Client: The target is AcpA, an acyl carrier protein from Mycobacterium. Its sequence is: MKEAINATIQRILRTDRGITANQVLVDDLGFDSLKLFQLITELEDEFDIAISFRDAQNIKTVGDVYTSVAVWFPETAKPAPLGKGTA

The starting design is a 67-residue minibinder: PSPLKRLPEAIWATLKAIARSVFARVKREAAEDDSGEGRRERQATLVELLKTLKAGLAIMAEISKLL

In silico complex, binder last:
Amino acid sequence: MKEAINATIQRILRTDRGITANQVLVDDLGFDSLKLFQLITELEDEFDIAISFRDAQNIKTVGDVYTSVAVWFPETAKPAPLGKGTA
Amino acid sequence: PSPLKRLPEAIWATLKAIARSVFARVKREAAEDDSGEGRRERQATLVELLKTLKAGLAIMAEISKLL
């Protein structure tokens, strides 16, 4: 999943650079409004999902993209971290 | 929710449909044609369509600031 998202990002940017979750799409990767929209539509088609306008407003980093896609696939949408039991 | 909050989602869906059509056309034409003269005119048309789409996205960004 993340690998497919990264490949789509790289294709839009025409780069082979590594993509990491903390990169800011506009500031770090040079996305503009059109590239962001292209990314959203291509991911929707690739994963057969729908990204709403509200969800798109929340996409700032590559990690935000991962989250927006992952919520459609609960197996990859990790729950809260382990290590805390209930009292 | 109110109908006014649903309007941006409808516009968003319409812009996505338009973008898919434009990008599919760009990809199809890049694959089919290597002739120089016709390619230049078609590429200019696609650039204008992409500019229009970008303007629509800017409008959506302004609307989101009001919500």

Where does it sit?

Consultant: Its two helices cover a mostly helical site on the target, where hydrophobic L34, F37 and F53 lie among polar residues such as S33, E44, D45 and Q57. All structures and binding effects described here are predicted by computer rather than measured.

Client: The first step combines W12L and S64L. In helix 1, binder W12 touches target F37, I40, S52, F53 and A56 and hydrogen-bonds to the I51 backbone. In helix 2, binder S64 touches target F53 and hydrogen-bonds to Q57.

Consultant: The pair ranks worse, so the start remains the reference, meaning the best design so far. The variant cannot be placed reliably on the target. Losing the large ring may be responsible, but this step cannot separate the substitutions.

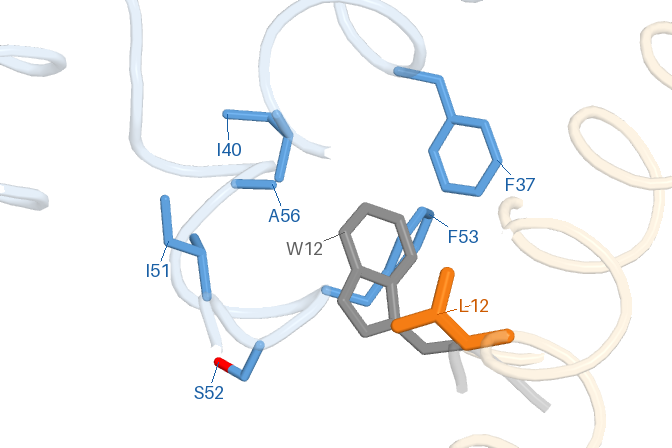
W12L beside target F37, I40 and F53, with the old side chain gray, the new one orange and target residues blue. Only one of the repeated predictions is pictured each time, with dashes for its possible hydrogen bonds; only those that persist from model to model count as bonds in the text.

Client: What about E9D? Binder E9 touches target F53 and hydrogen-bonds to the backbone of F53 and R54.

Consultant: It is predicted to be harmless, and the reference stays. The shorter aspartate makes no steady target contact, which suggests those hydrogen bonds contribute little here.

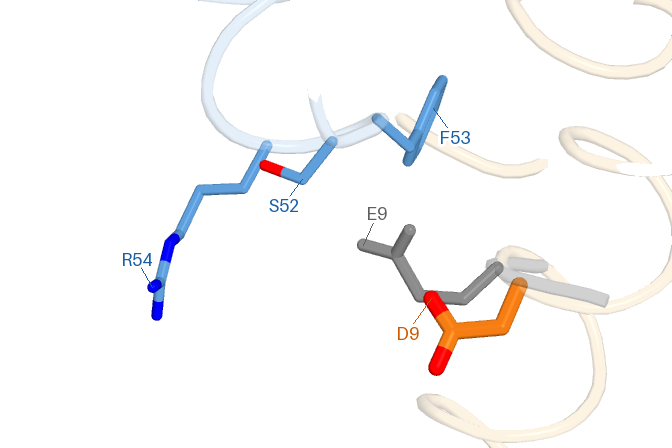
E9D near target S52, F53 and R54.

Client: And L50F with L53V, in helix 2? Both leucines touch target L34, and binder L53 also meets target F37.

Consultant: The ranking is about the same, so neither is kept. F50 still meets target L34, while V53 touches target S33 and F37. Binder L57 loses target L34, and binder S64 loses its contacts, so the interface seems to tolerate some rearrangement.

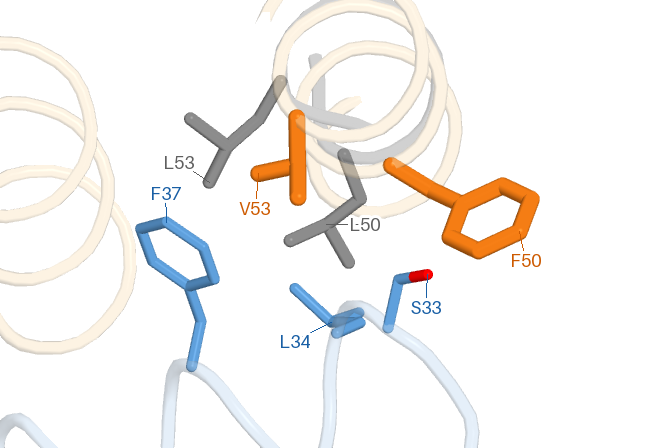
L53V and L50F near target S33, L34 and F37, with the old binder laid onto the new pose.

Client: How does W12S fare, replacing the ring that lies against target F37 and F53?

Consultant: It underperforms in silico and is dropped. No dependable binding arrangement emerges, probably because a small, polar serine cannot cover that hydrophobic surface.

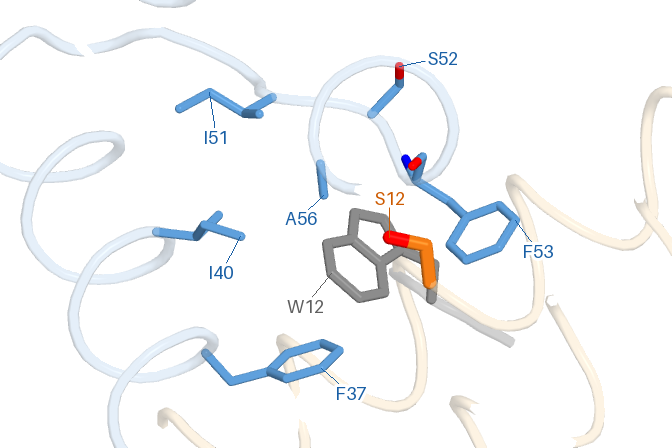
W12S beside target F37, I40 and F53.

Client: Then W12Q with S64L? Both original residues touch target F53, and they hydrogen-bond to target I51 and Q57, respectively.

Consultant: This ranks worse, leaving the reference unchanged. The binder's position is again uncertain. Glutamine can donate a hydrogen bond but lacks tryptophan's broad nonpolar face, a plausible cause, although S64L may contribute.

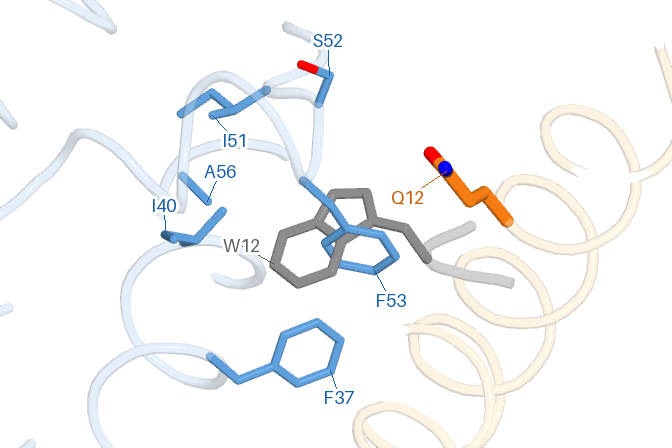
W12Q beside target F37, I51 and F53.

Client: What does S64Q do, where the serine meets target F53 and Q57?

Consultant: It ranks far better and becomes the reference. Q64 keeps the contact with target F53 and the hydrogen bond to Q57. Elsewhere, binder F23 and L49 gain target L34, binder R20 shifts its packing from target D45 to T41, and binder L57 loses target S33 and L34. The longer side chain may let the whole binder settle more favorably.

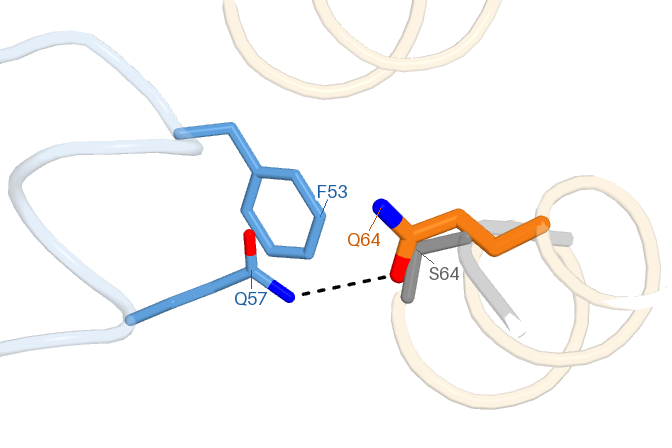
S64Q near target F53 and Q57, with the old binder laid onto the new pose.

Client: With Q64 in place, what about W12L alone? The tryptophan spans the target patch from F37 to A56.

Consultant: That is expected to reduce affinity, so W12 stays. Leucine reaches target F37 and F53 but loses I40, S52, A56 and the I51 hydrogen bond. Binder E9 also loses its bond to target R54. Hydrophobic character alone seems insufficient here.

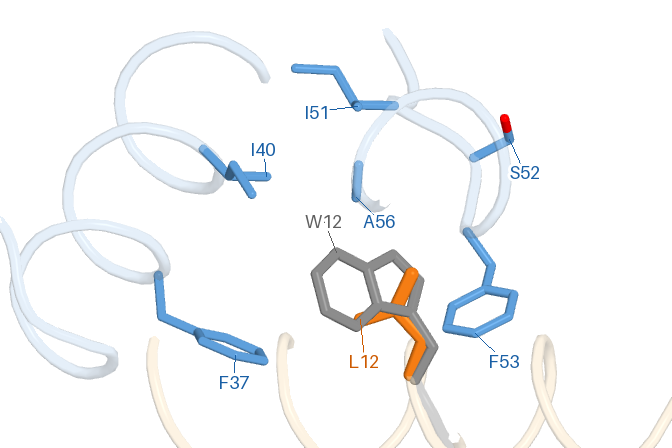
W12L among target F37, I40, S52, F53 and A56.

Client: And W12F, at that same patch, where the tryptophan also bonds to target I51?

Consultant: It outperforms the reference in silico and is carried forward. F12 retains target F37, S52, F53 and A56, giving up I40 and the hydrogen bond, while binder L53 gains target S33. A flat aromatic face apparently matters more than that bond.

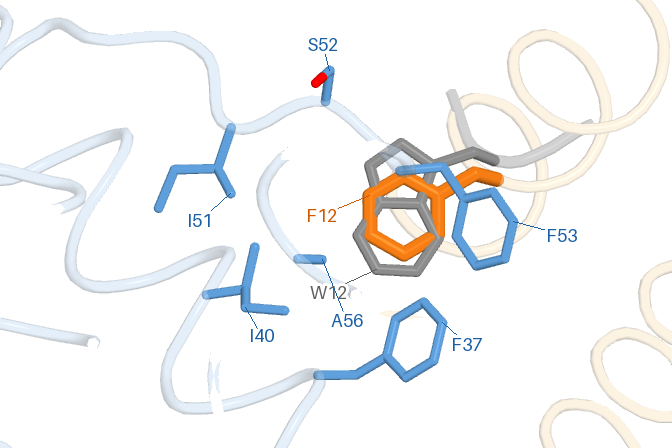
W12F among target F37, I51, F53 and A56.

Client: Next come P8I and K54D. Binder P8 touches target F53. Binder K54, which forms a salt bridge with target D32 in the starting design, now only grazes target S33.

Consultant: Together they are expected to enhance affinity greatly, and both enter the reference. I8 rests against target F53, and D54 hydrogen-bonds to target S33. Isoleucine may offer better packing and a more regular helix than proline, while aspartate suits a serine hydroxyl. Neither can be credited separately.

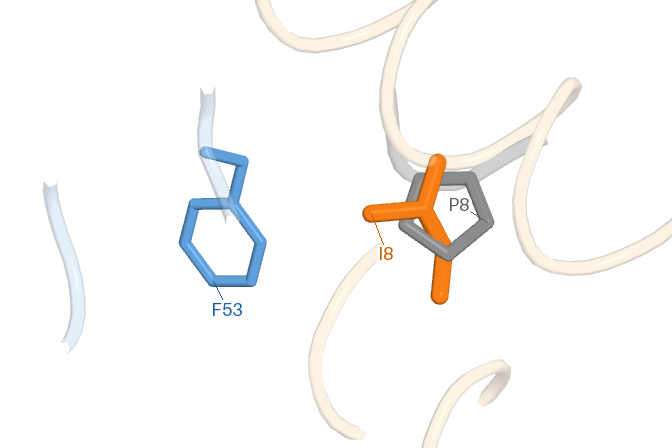
P8I beside target F53.

Client: What happens with L50G? That leucine now lies against target D32, S33 and L34.

Consultant: The ranking hardly moves, and L50 stays. Glycine only brushes target L34, so this side chain seems dispensable, perhaps because other binder residues also cover L34.

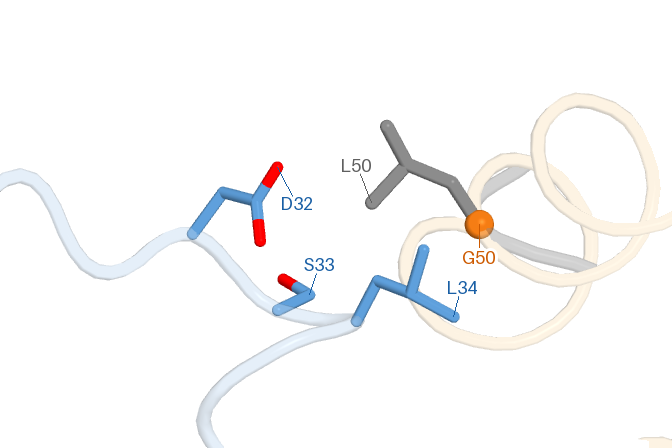
L50G near target D32, S33 and L34.

Client: How about K16F with R20K? Binder K16 touches target F37 and T41, forms a salt bridge with E44 and bonds to the I51 backbone. Binder R20 touches target T41 and forms salt bridges with E44 and D45.

Consultant: The combination is predicted to be very harmful and is discarded. The binder has no trustworthy placement. Phenylalanine removes a positive charge facing an acidic patch, and lysine may bridge less well than arginine, but their shares of the loss are unknown.

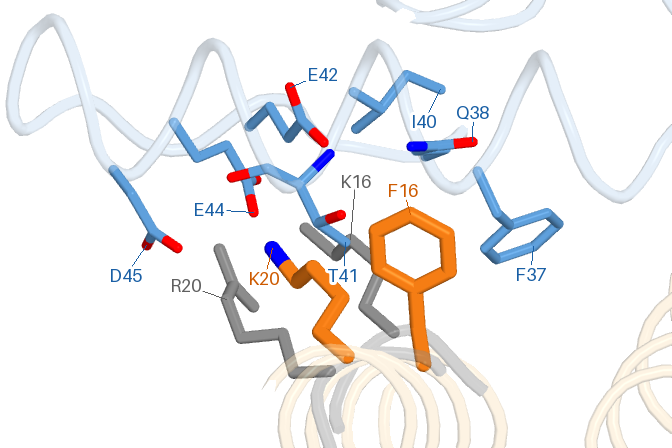
K16F and R20K near target T41, E44 and D45, with the variant laid onto the earlier design's pose.

Client: And F23M? This helix 1 phenylalanine contacts target L34 and Q38.

Consultant: It ranks level with the reference, which keeps F23. Methionine holds target Q38 but loses L34, suggesting that a ring is optional here.

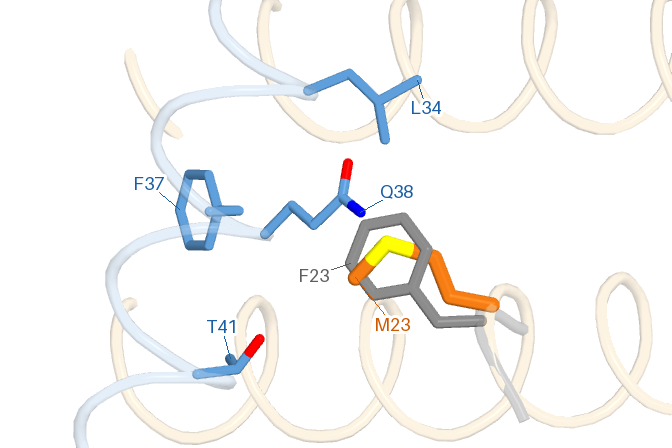
F23M near target L34 and Q38.

Client: What of L15W with L49M? Binder L15 touches target F37, and binder L49 touches target L34.

Consultant: This step ranks far worse, so both leucines remain. The new residues keep the same partners, and those contacts do not explain the drop. Binder K5 comes near target R54, a possible repulsion, and binder R20 gains packing against target E44. The bulky tryptophan might disturb the fit, but its effect is not isolated.

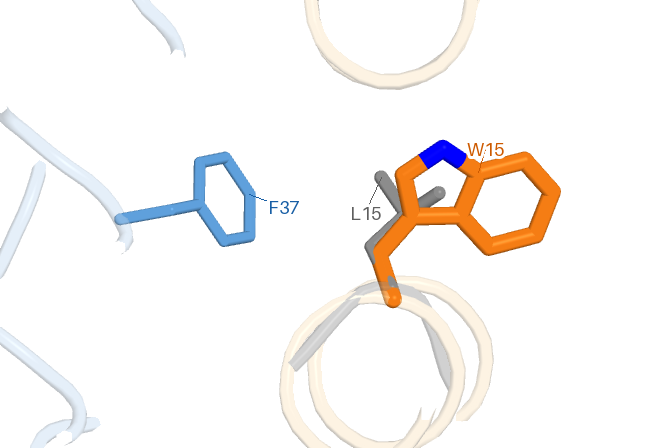
L15W beside target F37.

Client: What does Q64M do? In the current reference, the glutamine hydrogen-bonds to target Q57.

Consultant: Predicted affinity is essentially unchanged, and Q64 stays. Methionine trades that bond for contact with target F53, so nonpolar packing may compensate.

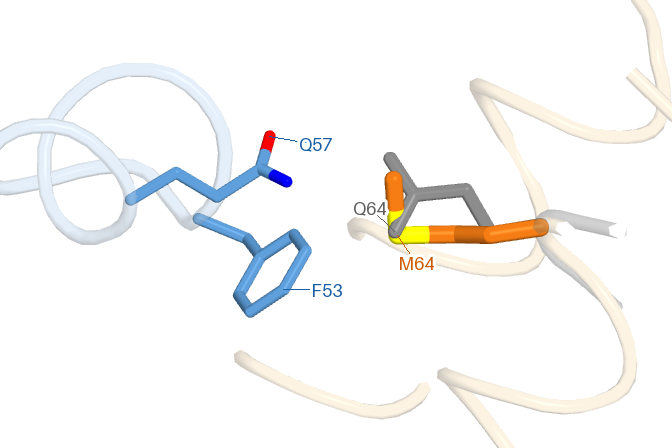
Q64M near target F53 and Q57.

Client: And F12W with F23M? Binder F12 touches target F37, S52, F53 and A56, while binder F23 touches target L34 and Q38.

Consultant: They are predicted to be harmless together, though neither is adopted. W12 regains target I40 and the I51 hydrogen bond, and M23 touches only target Q38. Since F23M alone is also neutral, either ring seems acceptable at position 12 in this background.

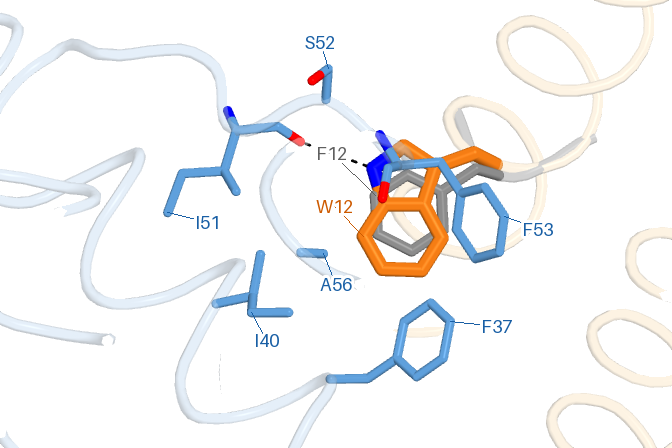
F12W among target F37, I40, I51 and F53.

Client: What about L53V with M60W? Binder L53 contacts target S33, L34 and F37, and binder M60 contacts target F53.

Consultant: The pair underperforms badly in silico, and the reference stands. V53 loses target L34, while W60 touches target F53 and Q57. Binder L50 loses target S33, and binder L57 loses target F37. L53V is tolerated alongside L50F, which casts suspicion on the tryptophan's bulk, but the backgrounds differ and the cause remains uncertain.

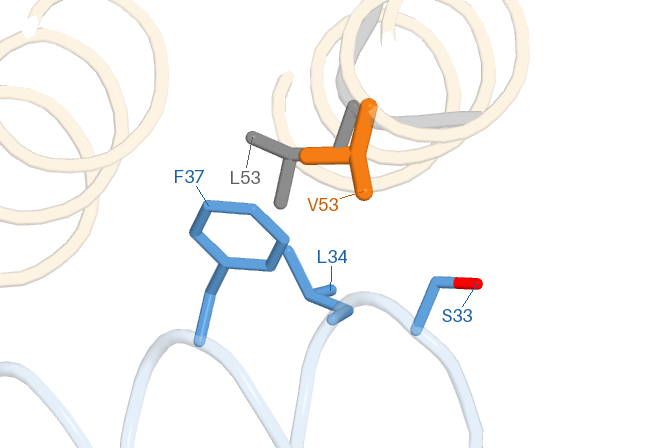
L53V near target S33, L34 and F37.

Client: Which design ranks best overall?

Consultant: The one carrying P8I, W12F, K54D and S64Q, which ranks far better than the start and has a confidently predicted interface. Its sequence is: PSPLKRLIEAIFATLKAIARSVFARVKREAAEDDSGEGRRERQATLVELLKTLDAGLAIMAEIQKLL

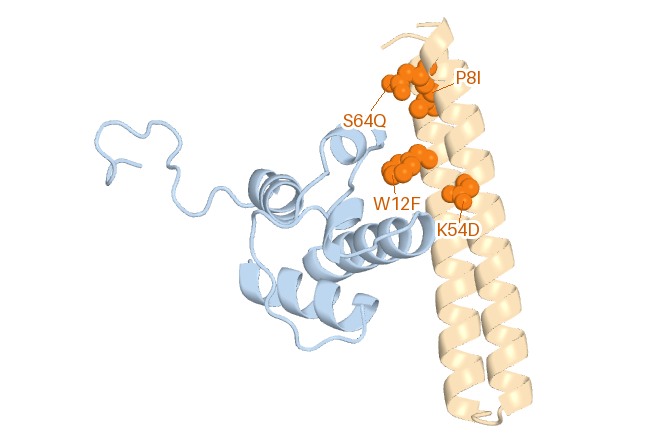
The final complex, with the target pale blue, the binder pale orange and side chains that differ from the start as orange spheres.

Client: So what does this target want from a binder?

Consultant: The predictions favor hydrophobic cover for target L34, F37 and F53. The clearest preference is an aromatic ring at binder position 12, reaching both phenylalanines. Around it, binder I8 and M60 meet target F53, while binder leucines 15, 49, 53 and 57 cover target F37 and L34 between them.

At the polar edges, they favor positive binder K16 and R20 facing target E44 and D45, and a long glutamine or methionine at binder position 64. Binder D54 facing target S33 is favored too, though its evidence is shared with I8. Binder positions 9, 23 and 50 appear more forgiving.

They argue against leucine or a polar, nonaromatic residue at binder position 12. On the evidence of paired substitutions only, they also caution against disturbing K16 and R20 together, or placing tryptophan at position 15 or 60.